The target was large ribosomal subunit protein uL29 from Chlamydiota, or possibly one domain of it.

Target sequence: MARAKKKQEEKDQSIDELRAAAAALDREIFQLRNELSMQKKLEKPHLLKVKRKEKARVLTTITLKQKGVA

Starting nanobody, numbered sequentially along the chain: QVQLVESGGGLVQAGGSLRLSCAASGITLSTYDTGWYRQAPGKERELVAGIGRIAGVTYYADSVKGRFTISRDNAKNTVYLQMNSLKPEDTAVYYCAAQTGYTLTPDYWGQGTQVTVSS

Predicted structure:
């Protein structure tokens, strides 16, 4: 349910809104990488994988909108 | 054979500026997330600036925000760190690192370049 709703929200967003979401995800990913570097472990190691997957989906949606498919 | 080569380090007075370069061979930096890390004696490596492979989003640690600027020149396969308003606390070895989105830690590291800021 939540994933289907989030996927539908991304389809309804403009390219500019999707770019902002991707930028926010990138910043979160850099913060997690810094945590790993300084502490040599992550408190929530699954979170990096989830954020990377979410970013990839957002970027794919941007590409499809730029081609006029979505 | 992948190689990241840092240059531009040196001795500088507090308040001064330096520009670090990270030239890559064997990989195309625009397909990697690239970061500048620094390590002072007795401390862990800190990611101070990063630039994303897609969209070119930048990240800065709070300690350097507003003073350091990361940029990328894809034609030269080079990433830069402009460091302004330098402080003695910025004294460290600075490393360039490249990372795909598939790893938890960087895939490649440079050898490092020393930055020393005197008061």
């Amino acid at each position: 349910m939540a994933r289907a709703k989030k996927k539908q929200e991304e389809k309804d967003q403009s390219i500019d809104e999707l770019r902002a979401a991707a930028a926010a995800l990138d910043r979160e990913i850099f913060q997690l990488r810094n945590e790993l570097s300084m502490q040599k472990k992550l408190e929530k190691p699954h979170l990096l994988k989830v954020k990377r997957k979410e970013k990839a989906r957002v970027l794919t949606t941007i590409t499809l909108k730029q081609k006029g498919v979505a | 054979q992948v190689q990241l080569v840092e240059s531009g380090g040196g001795l500088v007075q507090a308040g001064g500026s330096l520009r670090l370069s990270c030239a890559a061979s064997g990989i195309t930096l625009s397909t990697y997330d690239t970061g500048w890390y620094r390590q002072a004696p007795g401390k862990e490596r800190e990611l101070v600036a990063g630039i994303g492979r897609i969209a070119g989003v930048t990240y800065y640690a709070d300690s350097v925000k507003g003073r350091f600027t990361i940029s990328r020149d894809n034609a030269k396969n080079t990433v830069y760190l402009q460091m302004n308003s330098l402080k003695p606390e910025d004294t460290a070895v600075y490393y360039c690192a490249a990372q795909t989105g598939y790893t938890l830690t960087p895939d490649y590291w440079g050898q490092g370049t020393q930055v020393t800021v005197s008061s």

All structures and binding effects described here were inferred by computation, and none was observed experimentally.

The first step changed the nanobody by T58I and Y102Q, and the predicted effect was negative. T58 had only grazed the target's R27, and Y102 its R52. The variant could not be placed reliably, and such faint contacts did not explain why.

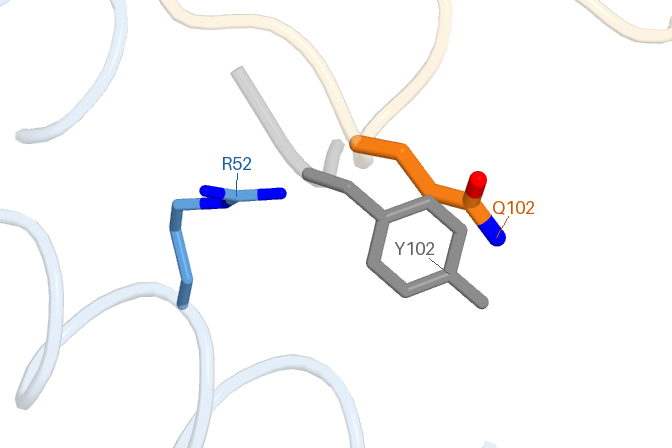
Y102Q near the target's R52, with the old side chain in gray, the new one in orange and target residues in blue. Dashes in these pictures mark polar contacts in a single prediction; the description keeps to bonds found in a majority of the models.

D33E, Y59F and L104V together had a negative predicted effect. D33 had formed a salt bridge with the target's R33 and rested against F30, while Y59 lay on the target's F30 and Q31, and L104 on its L48. Although each change was conservative, the model found no dependable binding arrangement.

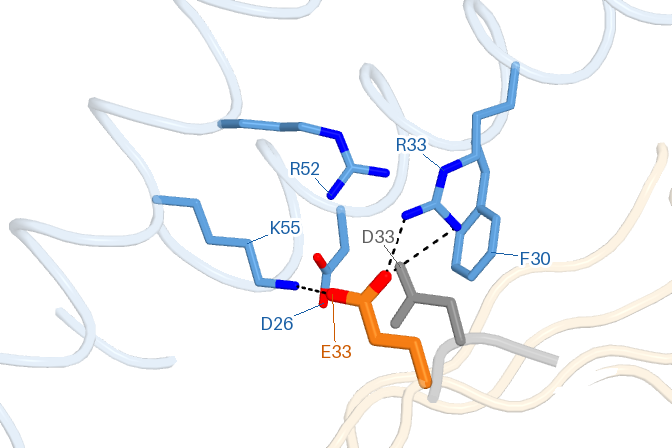
D33E with the target's D26, F30, R33, R52 and K55.

For G52H with G101R, the prediction was negative. G52 had skimmed the target's F30, and the backbone of G101 had hydrogen-bonded to its R52. The variant's position was uncertain. Replacing glycines may have crowded the interface, and an arginine beside the target's R52 risked repulsion.

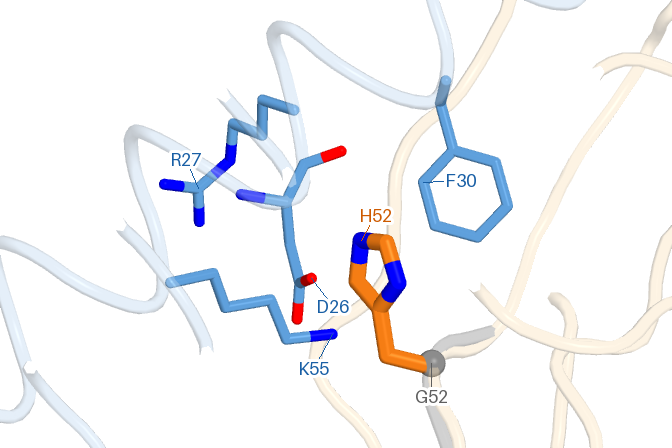
G52H, laid onto the earlier design's pose, with the target's D26, R27, F30 and K55.

R53Y, V57N and Y59D, all in CDR2, had a strongly positive predicted effect and became the current lead. R53 had put a positive charge beside the target's K55. Tyrosine removed it, packed against the target's K55 and L59, and made a backbone hydrogen bond to K55. N57 gave up valine's contact with the target's R27 but hydrogen-bonded to D26, while D59 kept the contact with F30 and lost Q31. The binder's D33 also switched its salt bridge from the target's R33 to R52. Relieved repulsion and better polar pairing plausibly helped, though no change was tested alone.

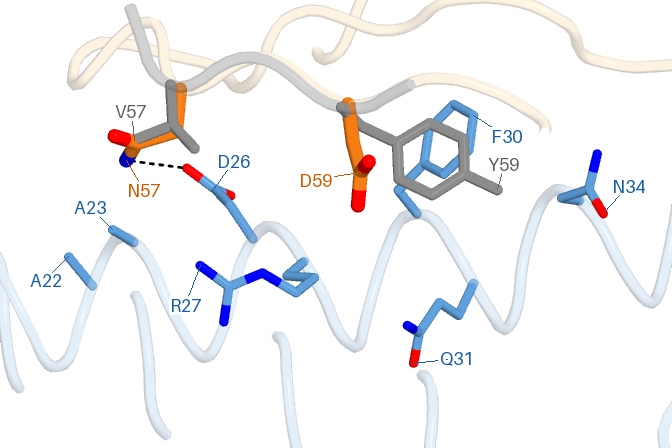
V57N and Y59D with the target's A22, A23, D26, R27, F30, Q31 and N34.

Adding G35K and L104F gave a strongly negative predicted effect. G35 had sat at the edge of the target's R33, and L104 had brushed its L36, L42, P45 and L48. No reliable complex emerged, perhaps because lysine brought like charge toward R33 or the larger side chains did not fit.

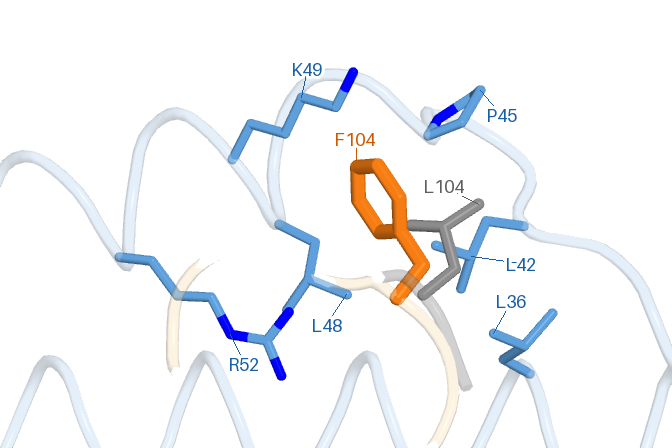
L104F, laid onto the earlier design's pose, with the target's L36, L42, P45, L48, K49 and R52.

The predicted effect of Y53I with L104Y was also strongly negative. This step removed the ring lying on the target's K55 and L59 and put an aromatic residue in place of the loosely contacting L104. With the pose unresolved, either change could have been responsible.

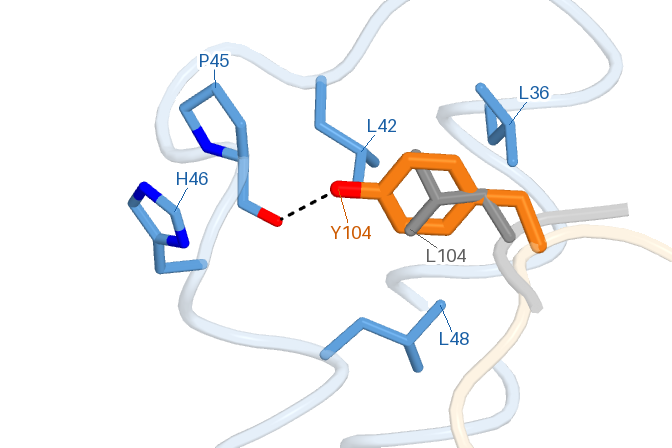
L104Y with the target's L36, L42, P45, H46 and L48.

Y53Q and T103D came out negative in the prediction. Q53 still lay against the target's K55 and L59 but lacked the backbone hydrogen bond to K55. D103 lost threonine's backbone bond to the target's R52 and only grazed L48. A new salt bridge from the binder's D33 to the target's K55 apparently did not compensate.

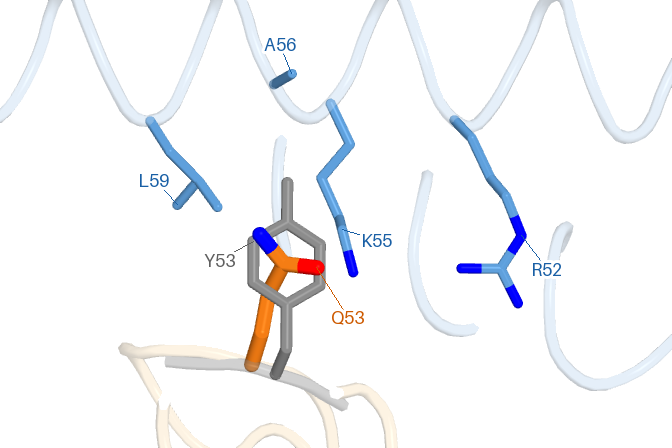
Y53Q with the target's R52, K55, A56 and L59.

Y53F with D59E was predicted to be neutral, so the current lead stayed. F53 preserved tyrosine's contacts with the target's K55 and L59, suggesting that the hydroxyl was dispensable here. E59 added a salt bridge to the target's R27, but the binder's Q99 lost its hydrogen bond to R33.

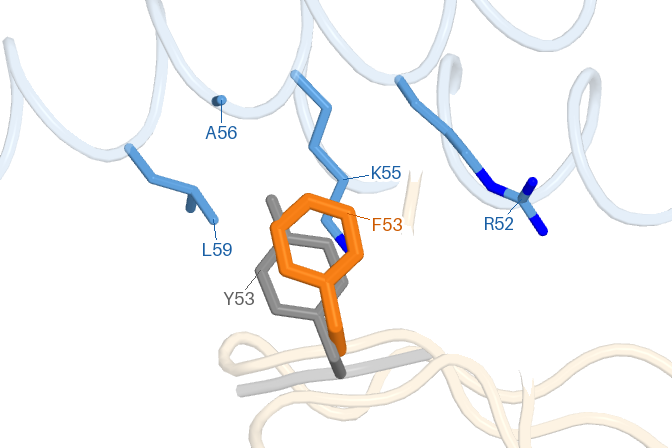
Y53F with the target's R52, K55, A56 and L59.

G35E, Q99D and G101W likewise made no appreciable predicted difference and were not kept. Both acids formed salt bridges with the target's R33, where G35 had hardly reached and Q99 had made a hydrogen bond. Tryptophan turned a faint contact into packing against the target's I29, R33, L48 and R52. However, the framework residues Y37, E46 and L47 lost interactions with the target's S37, M38 and N34, respectively, which may have cancelled the gains.

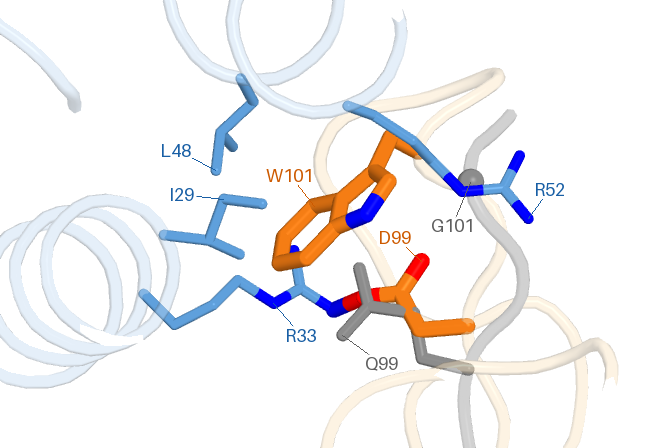
G101W and Q99D with the target's I29, R33, L48 and R52.

With G50I, Q99Y and L104V, the predicted effect was large and negative. I50 pressed on the target's F30 and R33, and V104 on its L36 and L48, where contact had been slight. Y99 lay against R33 without glutamine's hydrogen bond. The binder's D33 traded its bridge to R52 for bridges to R33 and K55, while Y37 lost its packing on the target's S37 and L47 its bond to N34. The added packing may have displaced the framework.

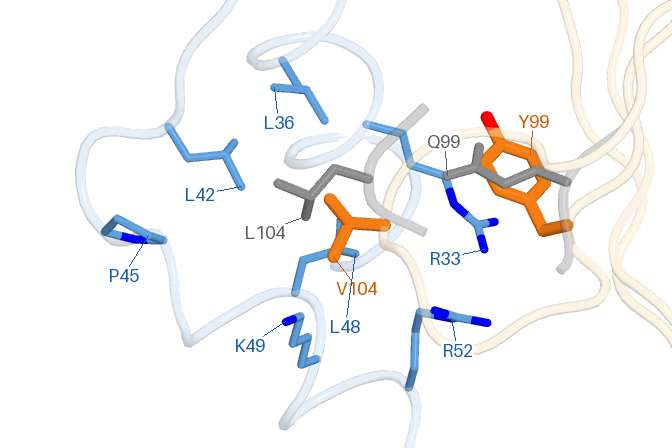
L104V and Q99Y with the target's R33, L36, L42, P45, L48, K49 and R52.

T34S, N57I and T103N had a strongly negative predicted effect. T34 had been marginally in touch with the target's R33, whereas N57 had hydrogen-bonded to its D26 and the T103 backbone to its R52. The variant had no trustworthy pose. Isoleucine could not supply the side-chain bond to D26, which was one possible cause.

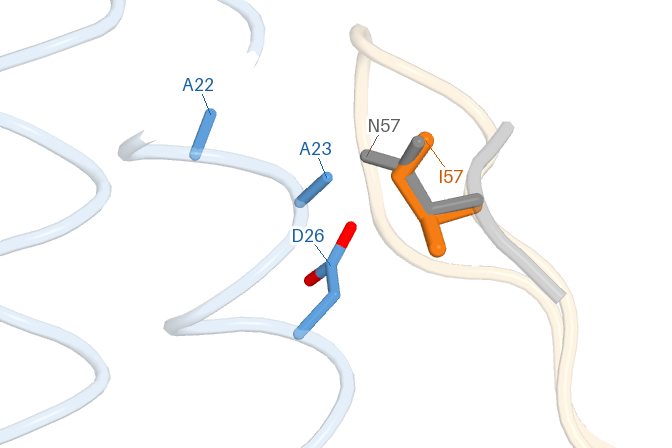
N57I with the target's A22, A23 and D26.

For Q99E and T100S the predicted effect was positive, and both entered the current lead. Where glutamine had hydrogen-bonded to the target's R33, the similarly sized glutamate packed against it and formed salt bridges with both R33 and R52. S100 made no stable contact, and T100 had only grazed R52. The binder's D33 gained a bridge to the target's K55, while Y53 and T103 lost backbone bonds. An acid between the arginines seemed the likeliest source of the gain.

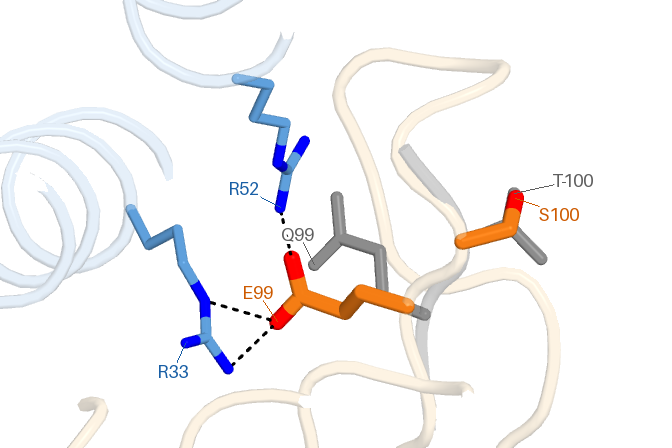
Q99E and T100S with the target's R33 and R52.

Pairing G52F with the reversion E99Q had a negative predicted effect. F52 packed on the target's D26, I29 and F30, far more than glycine had touched, but the binder's N57 lost its packing on D26. Q99 replaced the salt bridges with a hydrogen bond to the target's R33. The result fitted a preference for charge at 99, although the bulky ring could also have hurt.

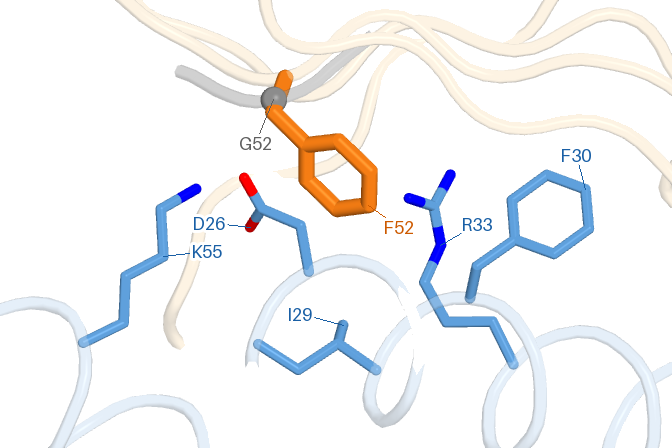
G52F with the target's D26, I29, F30, R33 and K55.

G50L and Y53N were strongly negative in their predicted effect. Leucine added bulk where glycine had skirted the target's F30, and asparagine removed the ring from its K55 and L59. The complex could not be modelled with confidence, leaving the cause open.

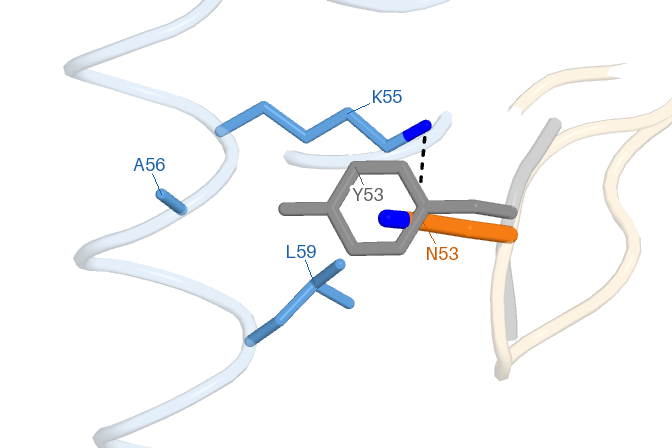
Y53N with the target's K55, A56 and L59.

The step to Y53S and N57K had a negative predicted effect. Serine hydrogen-bonded to the target's K55 but gave up tyrosine's packing on K55 and L59. K57 still lay on the target's A23 and D26, yet it lost the hydrogen bond to D26 and brought positive charge close to R27. Lost packing and repulsion could both have contributed.

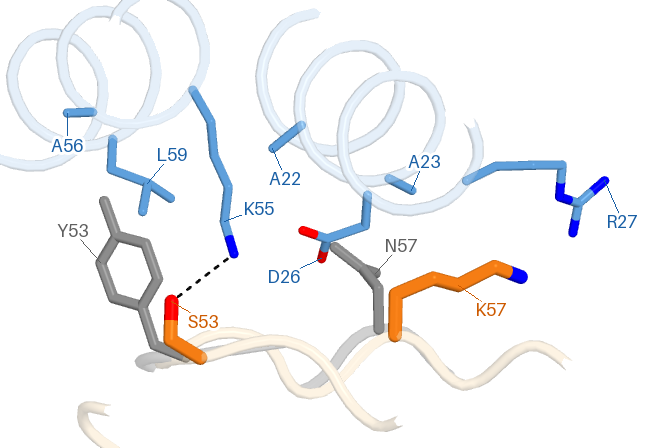
N57K and Y53S with the target's A22, A23, D26, R27, K55, A56 and L59.

D33F, D59G and L104I produced a large negative predicted effect. D33, though near the target's acidic D26, had bridged to its R52 and K55. D59 had by then bridged to the target's R27 and packed on R27 and F30, and L104 had rested on L48. No convincing pose remained, plausibly because both acids had been removed from a basic surface.

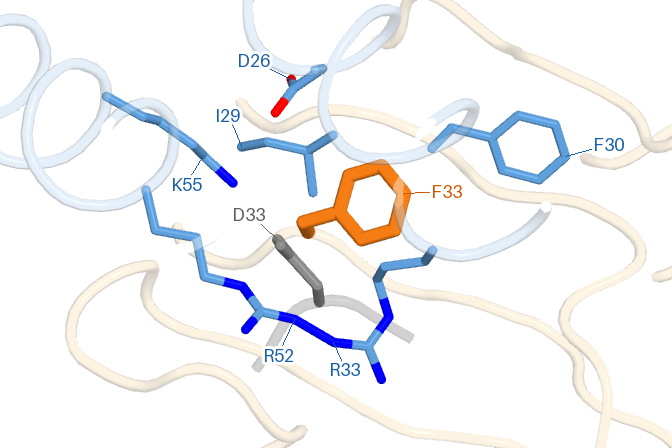
D33F with the target's D26, I29, F30, R33, R52 and K55.

G101T and P106D had a positive predicted effect and joined the current lead. Their own contacts did not explain it: T101, like glycine, only brushed the target's R52, and neither residue at 106 held a lasting contact. Elsewhere, the binder's T34 gained a backbone hydrogen bond to the target's R33, and Y53 gained bonds with R52 and K55, while D33 lost its bridge to K55 and L104 its packing on L48. The changes may have acted indirectly, through the shape or charge of CDR3.

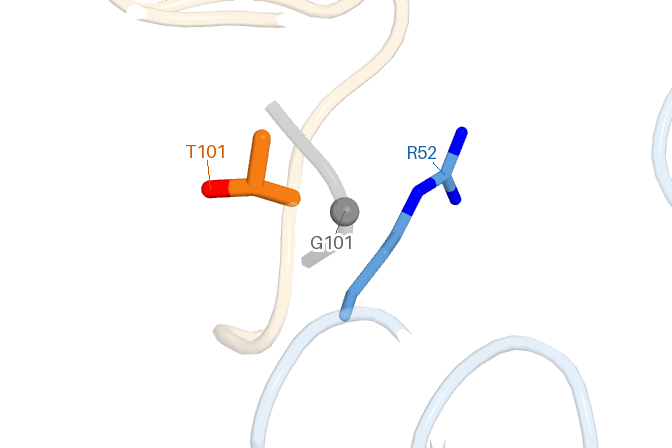
G101T with the target's R52.

Y53N with D59Y left predicted binding about level, and the current lead was retained. N53 hydrogen-bonded to the target's K55 but lost tyrosine's packing and its bonds to the backbone of R52 and A56. Y59 extended aspartate's contacts with the target's R27 and F30 to Q31, perhaps offsetting that loss. Asparagine at 53 was thus tolerable in this setting, casting suspicion on G50L in the earlier pairing.

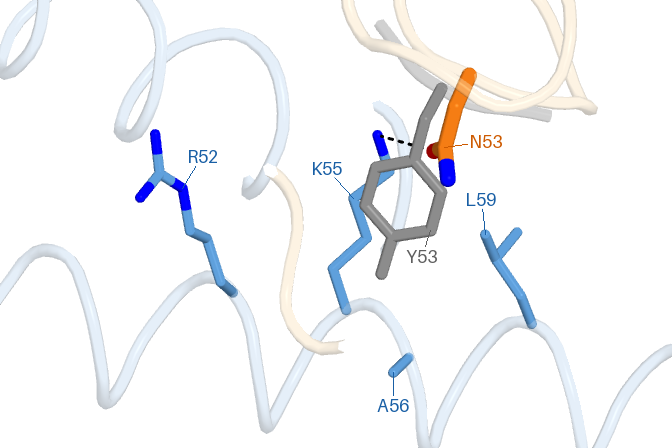
Y53N with the target's R52, K55, A56 and L59.

The best design carried R53Y, V57N, Y59D, Q99E, T100S, G101T and P106D. It was predicted to bind far better than the starting nanobody, with a confidently modelled interface.

Final sequence: QVQLVESGGGLVQAGGSLRLSCAASGITLSTYDTGWYRQAPGKERELVAGIGYIAGNTDYADSVKGRFTISRDNAKNTVYLQMNSLKPEDTAVYYCAAESTYTLTDDYWGQGTQVTVSS

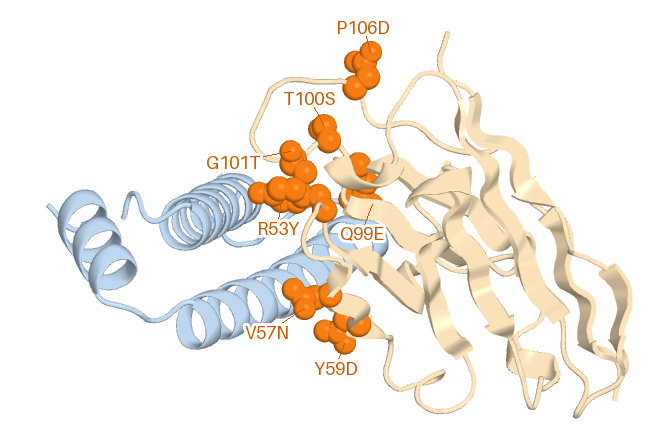
The whole final complex, with the target in pale blue, the binder in pale orange and side chains that differ from the start as orange spheres.

Overall, the predictions favored a binder that met this target's basic helices with well-placed acids: E99 reaching the target's R33 and R52, and D33 pairing with R52. They favored an aromatic residue at binder position 53, against the target's K55 and L59, though asparagine was tolerated alongside Y59. Position 57 suited a neutral hydrogen-bond donor facing the target's D26, while 59 accepted an acid or tyrosine over R27 and F30. The binder's I54 and Y102 supplied further packing, and its framework residues Y37 and E44 through L47 held the target's surface from F30 to K40.

The predictions argued against positive charge near the target's R27, R33, R52 or K55, against filling the binder's glycines at 50 and 52, and against replacing D33 or L104. Each warning rested on changes made in combination. Extra contacts brought no predicted gain in the steps where framework packing was lost along with its hydrogen bond to the target's N34.